# Minibinder variants against 2-amino-4-hydroxy-6-hydroxymethyldihydropteridine diphosphokinase

Target sequence: MRVYLGLGSNIERERNLCAGLDALQQLFGELHCSPVFESAPVGIRSGPFFNLVVAVECALPLAELDQRLKAIEAANGRYAEDRRGLPLDIDVLLYGEQVGEFDGLLLPRAEILRNAFVLWPLALLAPDVLHPQVQQPFAELWAQARIDQQLAPVAFAWQGRQLTPAALLAD

Starting binder sequence: MGESNWSTPEEDEEWFAQAILSLKMLREIMKYARKAAALGRLSPENEKKVKAFFRMPLEEQKKFYEGLLKELKRLAKKR

Backbone model:
Amino acid sequence: MRVYLGLGSNIERERNLCAGLDALQQLFGELHCSPVFESAPVGIRSGPFFNLVVAVECALPLAELDQRLKAIEAANGRYAEDRRGLPLDIDVLLYGEQVGEFDGLLLPRAEILRNAFVLWPLALLAPDVLHPQVQQPFAELWAQARIDQQLAPVAFAWQGRQLTPAALLAD
Amino acid sequence: MGESNWSTPEEDEEWFAQAILSLKMLREIMKYARKAAALGRLSPENEKKVKAFFRMPLEEQKKFYEGLLKELKRLAKKR
Repeated sequence: MRVYLGLGSNIERERNLCAGLDALQQLFGELHCSPVFESAPVGIRSGPFFNLVVAVECALPLAELDQRLKAIEAANGRYAEDRRGLPLDIDVLLYGEQVGEFDGLLLPRAEILRNAFVLWPLALLAPDVLHPQVQQPFAELWAQARIDQQLAPVAFAWQGRQLTPAALLAD
Repeated sequence: MGESNWSTPEEDEEWFAQAILSLKMLREIMKYARKAAALGRLSPENEKKVKAFFRMPLEEQKKFYEGLLKELKRLAKKR
């Protein structure tokens, strides 16, 4: 099953995102990562986020996937009493072409069409993939989007490799 | 397993450079198409051109971009 995950962090952002990517790599093997963006927080008062989208081939049922992702978040201190932000947030954006509510997960995730920090990286990673409900490519959805959110690409290295291409950073 | 329905452009800066350029062109075209539509000046023929542009490969988009954008900007001007 092709799955798209949204990753975010607003504290020790490089360290926490890299730890998340390492855990996902251990779980799924090859990761297909979007460029990384810095975004202003939406709906909360916090420091700025780093966000990216990751595609994986997943053999796990959705309920087990959700449990494994929650375990990764917990290992990175999401539920710690003394945390000072959101160390690592991993959301299931798409699970194949599934539409509906499954064990409290609403698919496709609504934030795909609401938040630039989800839609832009997704459109770069998978421009020709159709949103399973709207039935339009993510490139077209991004082109049509009227999202007024501050978002900028940022240089980000993982395992010695730059995830954000130079072409995007030149602006 | 056959070919993936999506490429794996890991470490492929050219893949993302192409996607970045295409998305920039699409957003600019949509910006002025909407402005023209808001003024009642986006004909069905121009809508077809915009849809056709979205389906072009990047090399064709590069050829037609400036002409289509110029036309849409003209239609989007207030009097």

Every structure and binding effect described here was predicted by computation rather than measured.

1. S4->P/F54->L. In the starting binder, the first reference, S4 lay in the N-terminal loop without a lasting contact, and F54 on helix 2 rested against target E140 and A143. The design was predicted to bind better and became the reference. P4 grazed target L125, L54 kept E140, and binder W6 left target R2 and A55. Proline may have stiffened the loop, but neither mutation was tested alone.

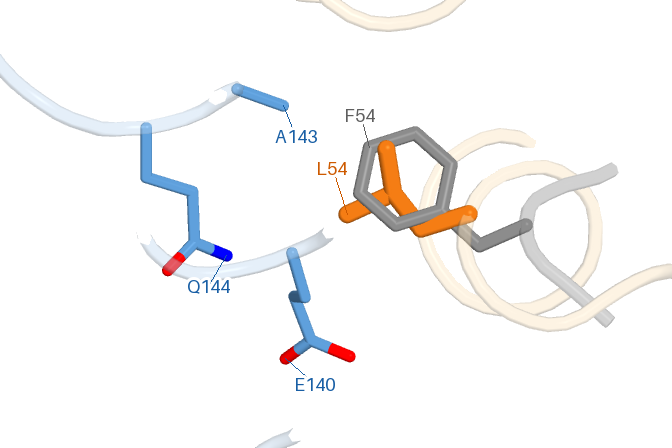
F54->L beside target E140, A143 and Q144, with the old side chain gray, the new one orange and target residues blue. Only one of the repeated predictions is pictured each time, with dashes for its possible hydrogen bonds; the text goes by what most predictions agree on, which may be fewer bonds.

2. S7->K. Binder S7, also in the loop, had no steady partner on the target. With lysine in place, predicted binding was about the same, and the reference stood. K7 found no partner either, which probably explains why the added charge mattered so little.

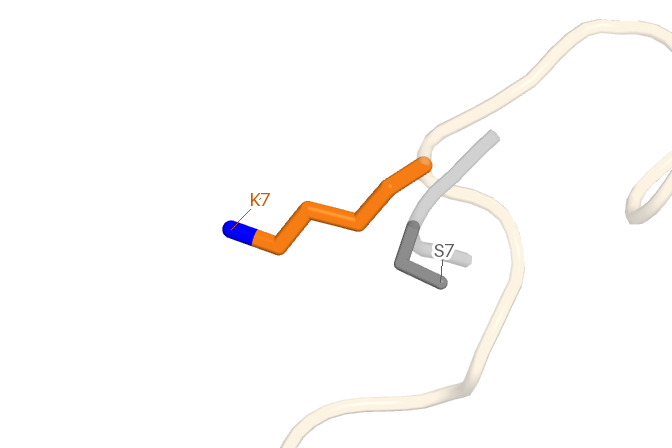
S7->K, with no target residue near enough to draw.

3. R27->W/R55->T. R27 on binder helix 1 hydrogen-bonded to the backbone of target W142 and lay against W142 and A143, while R55 on helix 2 formed a salt bridge with target E140. This variant was expected to bind far worse and was dropped. W27 still touched target W142 but made no hydrogen bond, and T55 only brushed target E140. Losing either polar link could have contributed.

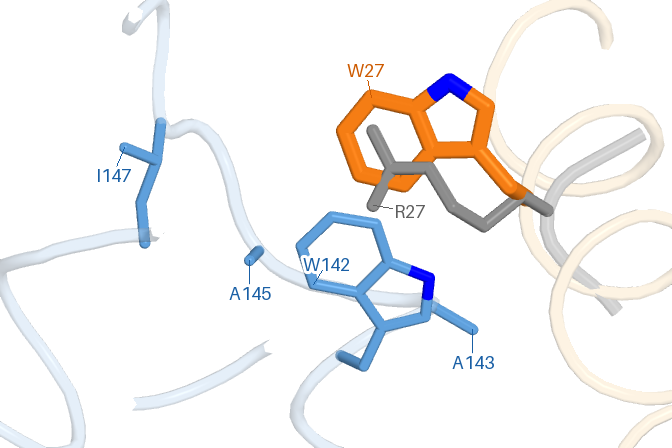
R27->W with target W142, A143, A145 and I147.

4. G2->S/W15->Y. Binder G2 in the loop skimmed target P127 and D128, and W15 on helix 1 leaned on P127. The modelled grip was no tighter or looser than before, so the reference stayed. S2 had no steady contact, while Y15 lay against target L125 and hydrogen-bonded to its backbone. Binder W6 gained target R2, A55 and V56. Gains and losses may have cancelled.

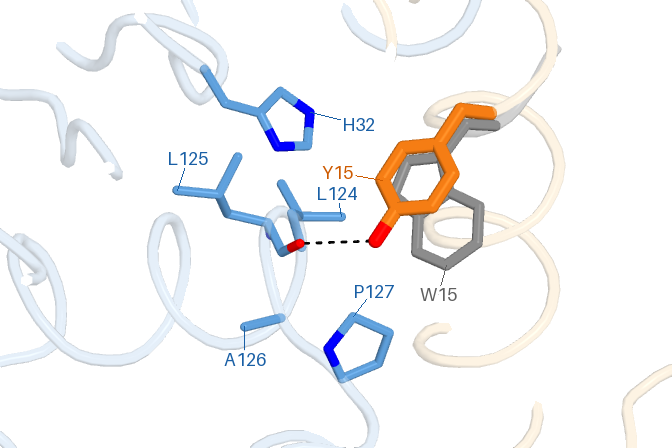
W15->Y with target H32, L124, L125, A126 and P127.

5. F16->H. On binder helix 1, F16 sat among target S34, P35, L124, L125 and P165. In the predictions this looked like a large downgrade, and it was not kept. H16 retained only target P165, and binder E13 lost its hold on target P165 and A166. The smaller, more polar ring probably filled this mostly hydrophobic pocket poorly.

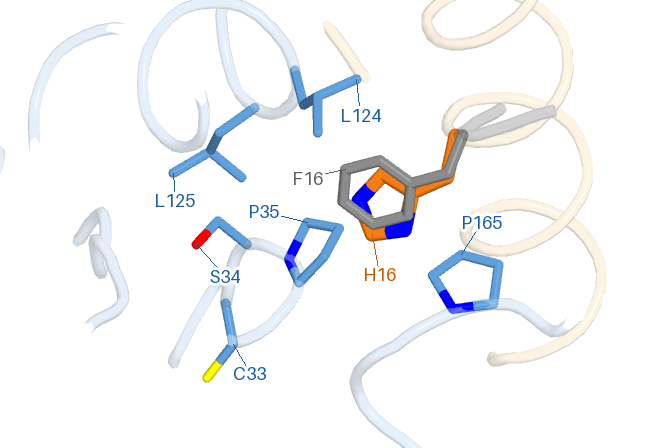
F16->H with target C33, S34, P35, L124, L125 and P165.

6. W15->M/M30->F. Binder W15 touched target P127, and M30, farther along helix 1, touched target A143 and Q144. Predicted affinity stood below that of the reference, which was retained. M15 made no stable contact, and F30 met the same partners as the methionine had. Binder E13 and L26 also lost contacts. Removing the aromatic ring at position 15 is a plausible cause, though the bulk of F30 cannot be excluded.

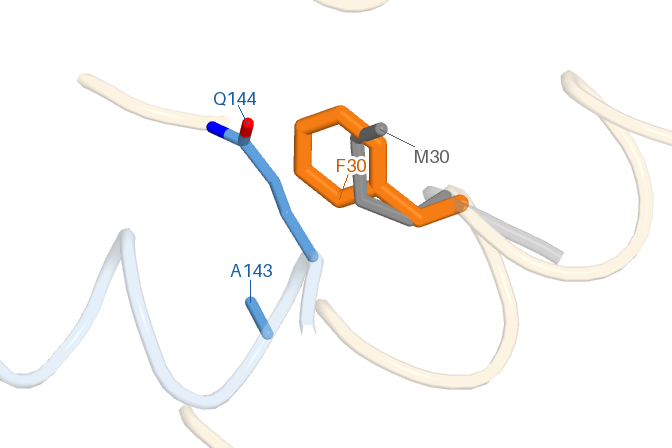
M30->F with target A143 and Q144.

7. R27->W/L54->H. Binder R27 bonded to the backbone of target W142 and also touched A143, while binder L54 lay against target E140. Against the reference, the computed result was far worse, and both mutations were discarded. The new side chains kept those neighbours, but the hydrogen bond was gone, and binder R34 came away from target Q144 and R146. This stretch of helix 1 seems to have lost its polar anchoring.

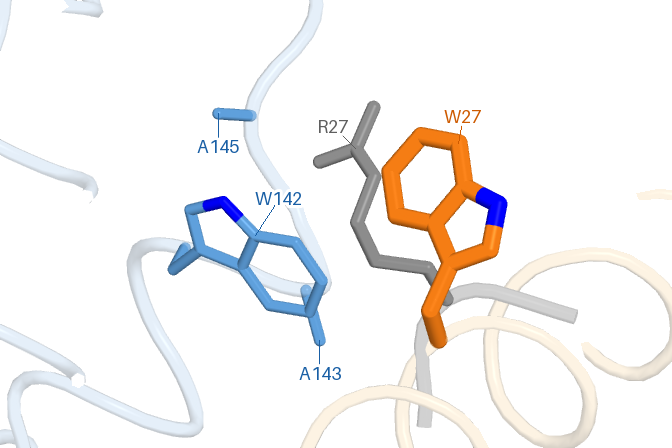
R27->W with target W142, A143 and A145.

8. E13->A/F16->A. E13 on binder helix 1 touched target P165 and hydrogen-bonded to the A166 backbone, and binder F16 occupied the pocket around target P35, L124 and L125. With both alanines in place, predicted binding was far weaker, and the reference was unchanged. A13 had no steady contact, and A16 scarcely reached target P165. As design 5 suggested, vacating the pocket was probably costly, though the share due to E13->A is unknown.

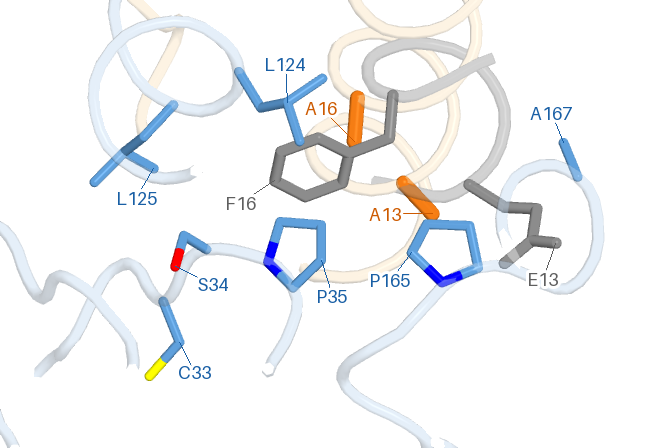
E13->A/F16->A with target C33, S34, P35, L124, L125, P165 and A167.

9. M30->R/R34->M. Binder M30 covered target A143 and Q144. A turn later, R34 hydrogen-bonded to the backbone of target Q144 and lay against Q144 and the like-charged R146. The variant was predicted to bind far worse and was set aside. R30 kept the methionine's partners, M34 just grazed target R146, and binder L26 lost target A143. Any relief of charge repulsion apparently failed to offset the lost bond and packing, or the new charge at position 30.

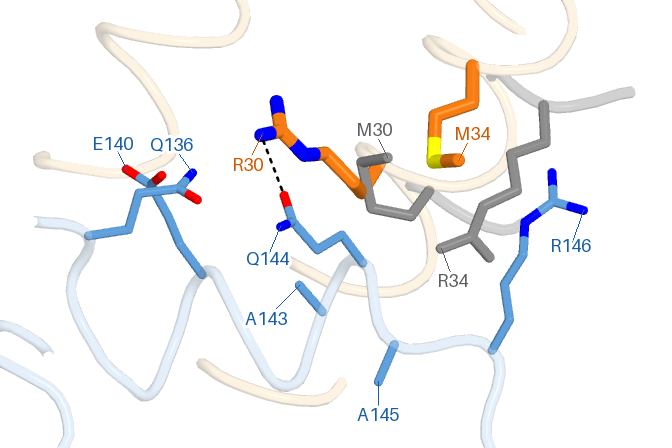
M30->R/R34->M with target Q136, E140, A143, Q144, A145 and R146.

10. G2->L/L26->W. Binder G2 lightly touched target P127 and D128, and L26 on helix 1 faced target A139 and A143. The computed grip was far looser than before, and neither mutation was kept. The binder could not be placed reliably, so there were no new contacts to interpret. Tryptophan may be too large to fit against this target helix, but that is conjecture.

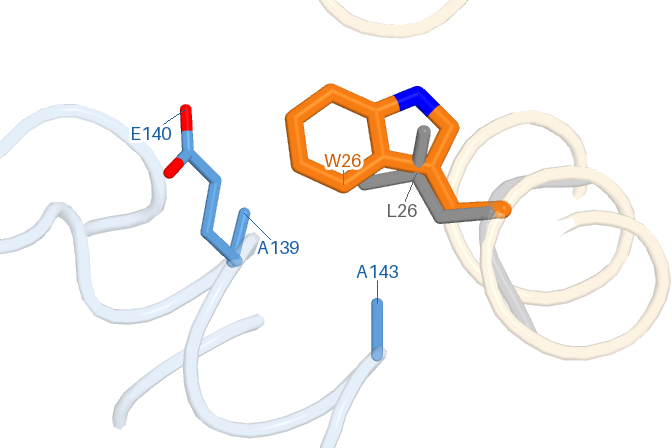
L26->W with target A139, E140 and A143.

11. D12->Q. Binder D12, early in helix 1, formed a salt bridge with target R161. By computation this looked like an upgrade, and it became the reference. Q12 only brushed target Q162 and L163, and binder E13 and W15 lost contacts. The loop gained some, however: E3 met target V129, P4 met target Y4, and the W6 backbone hydrogen-bonded to target H32. Giving up the salt bridge may have let the binder settle in a position that suited its loop.

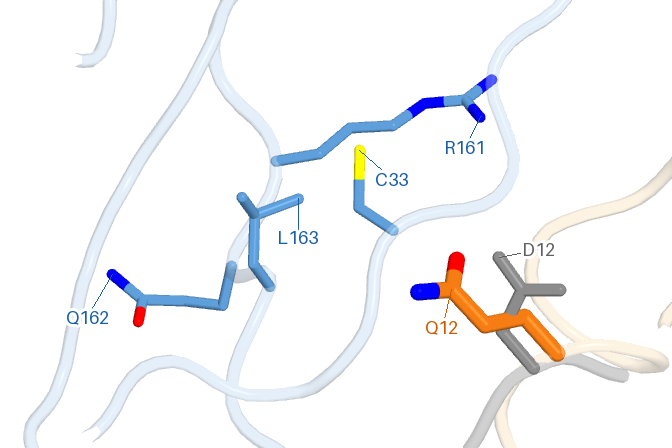
D12->Q with target C33, R161, Q162 and L163.

12. S7->K. In the new reference, binder S7 just reached target E30. Predicted affinity after the mutation stood level with that of the reference, so it was not adopted. K7 formed a salt bridge with target E30, and binder E3 gained packing against target Y4. The bridge may have added little because water competes well for exposed charges.

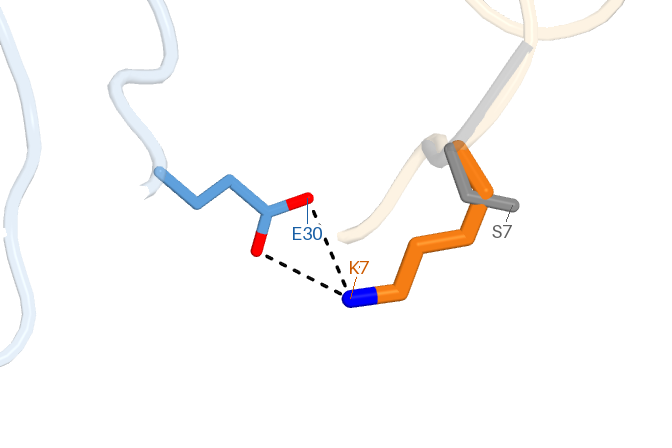
S7->K with target E30.

13. S7->K/L26->S. Binder S7 brushed target E30, and binder L26 rested on target A139 and A143. Compared with the reference, the prediction was better, and both mutations were carried forward. K7 again paired with target E30, while S26 made only slight contact with target A143. Since S7->K alone had been neutral, the gain probably came from L26->S, at least alongside K7. A small residue may let the helices sit together more easily, though the contacts do not show why.

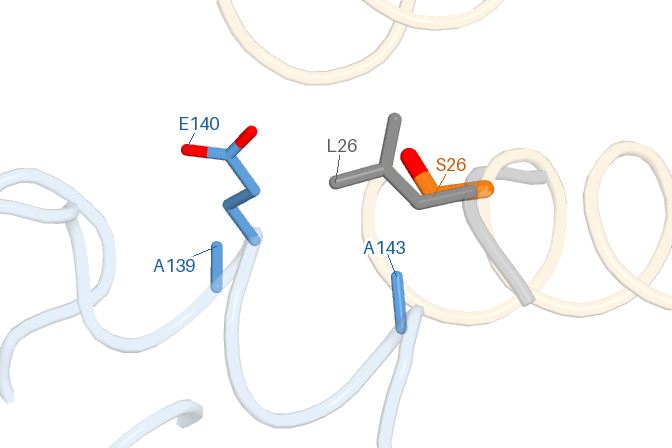
L26->S with target A139, E140 and A143.

14. R27->W. Binder R27 still lay across target W142 and A143 and bonded to the W142 backbone. With tryptophan in place, modelled binding was weaker, and arginine stayed. W27 touched only target W142, without the hydrogen bond, and binder K24 lost its salt bridge to target D171. The rigid indole probably could not reproduce arginine's reach to the backbone. The larger drops in designs 3 and 7 suggest that R55->T and L54->H did harm too, although the reference differed.

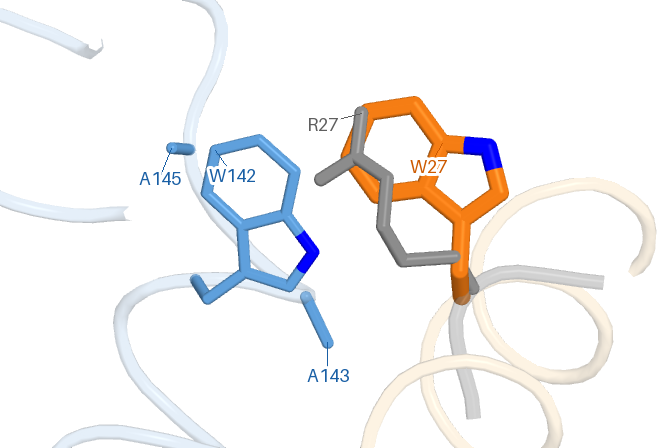
R27->W beside target W142, A143 and A145.

15. P4->L/R27->W. Binder P4 nestled against target Y4, H32 and L125, its backbone hydrogen-bonded to target R2, while binder R27 held target W142 and A143. The variant was expected to bind worse and was not kept. L4 touched target R2, H32 and L125 without the hydrogen bond, W27 hardly reached target A143, and binder E3 lost its links to target R2 and Y4. The result resembled R27->W alone, leaving the cost of leucine unclear.

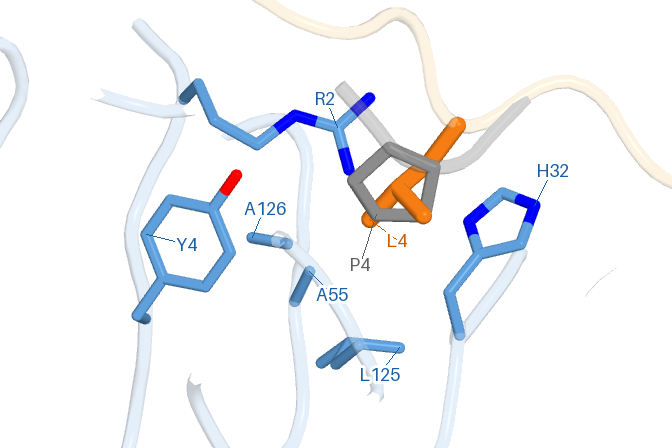
P4->L with target R2, Y4, H32, A55, L125 and A126.

16. A19->K/L23->W. In the middle of binder helix 1, A19 touched target L124, and L23 fitted among target A123, L124, A139 and W142. The predicted grip was much looser than before, and the reference stood. K19 lay against target P127 instead, W23 met target W120 and W142, and binder M1 left target P127 and D128. Either larger side chain may have crowded this nonpolar patch.

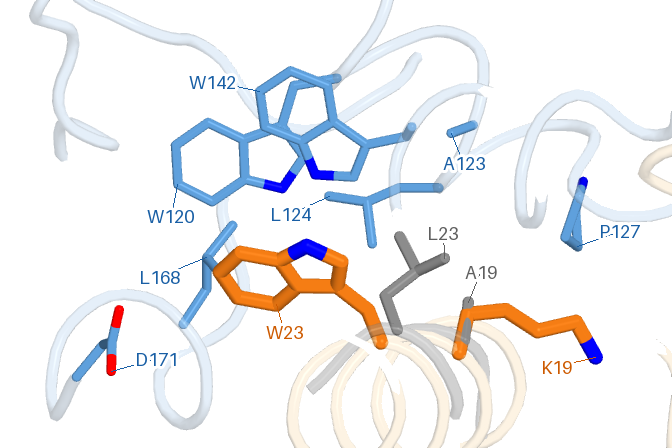
A19->K/L23->W with target W120, A123, L124, P127, W142, L168 and D171.

17. P4->N/Q12->M. Binder P4 engaged target R2, Y4, H32 and L125, whereas binder Q12 merely skimmed target Q162 and L163. The predictions showed a large downgrade, and the design was dropped. N4 had no lasting contact, and M12 grazed target H32. Binder M1 and E3 lost contacts, while E13 and W15 regained some they had made before design 11. The loop appears to have come loose, plausibly for want of proline, though M12 may have contributed.

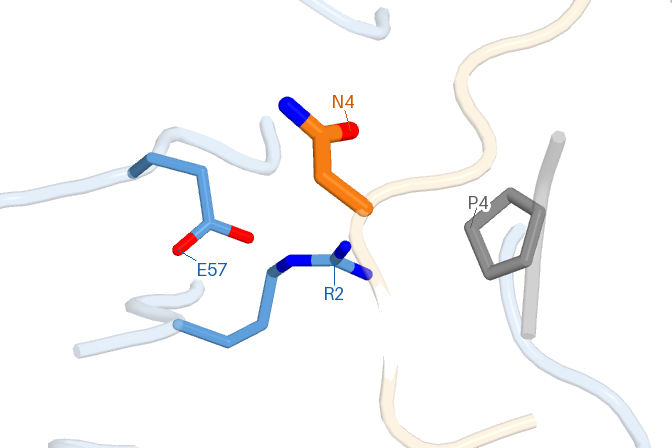
P4->N with target R2 and E57, the old binder laid onto the new pose.

18. W6->N. In the binder loop, W6 lay against target H32 and L125, with its backbone hydrogen-bonded to H32. Computed affinity stood far below that of the reference, so tryptophan was retained. N6 made no steady contact, and binder E3 and P4 lost their hydrogen bonds to target Y4 and R2. A new bond from binder Q12 to target R161 did not compensate. The large indole probably anchored the surrounding loop.

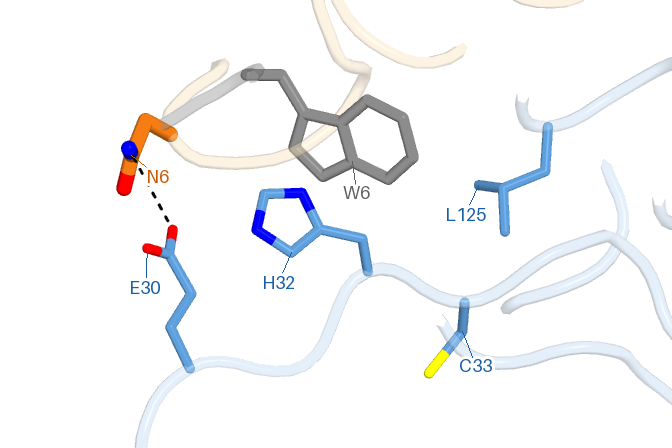
W6->N with target E30, H32, C33 and L125.

The best design overall was design 13, carrying S4->P/S7->K/D12->Q/L26->S/F54->L. It was predicted to bind far better than the start, and its interface was modelled with confidence.

Final binder sequence: MGEPNWKTPEEQEEWFAQAILSLKMSREIMKYARKAAALGRLSPENEKKVKAFLRMPLEEQKKFYEGLLKELKRLAKKR

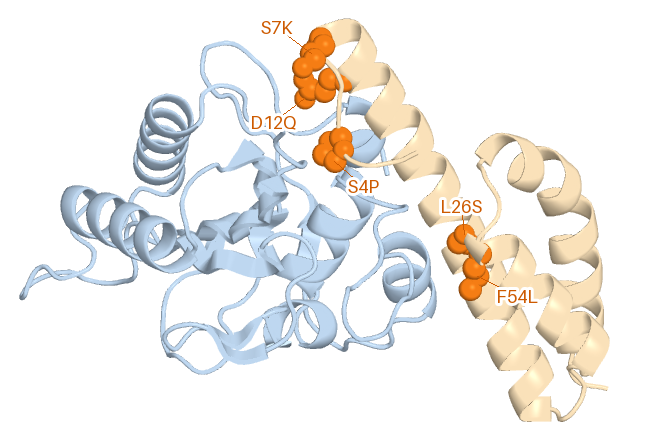
The whole final complex, with the target pale blue, the binder pale orange and side chains that differ from the start as orange spheres.

The predictions favored a binder helix with a closely fitted hydrophobic face. F16 had the clearest support, filling the pocket formed by target S34, P35, L124, L125 and P165. Small A19 and aliphatic L23 suited the adjoining patch around target L124, although they were only mutated together. Designs with an aromatic residue at binder position 15 held up, serine was preferred to leucine at 26, and neutral glutamine to aspartate at 12.

They also favored anchors on either side of that face. On one side, binder R27 and R34 reached the backbone of target W142 and Q144, and binder R55 paired with target E140, with the binder's nonpolar M30 and L54 alongside. Of these arginines, only R27 was tested alone. On the other side, the binder loop laid aromatic W6 and rigid P4 against target H32 and L125.

The single mutations argued against small or polar replacements for binder W6 and F16, and against tryptophan at 27. The paired ones argued, less certainly, against bulk at 19, 23 and 26, a polar residue at 4, and removing R34 or R55. A salt bridge alone was a poor guide: adding one to target E30 left predicted binding unchanged, and the design that gave up the one to target R161 was predicted to bind better.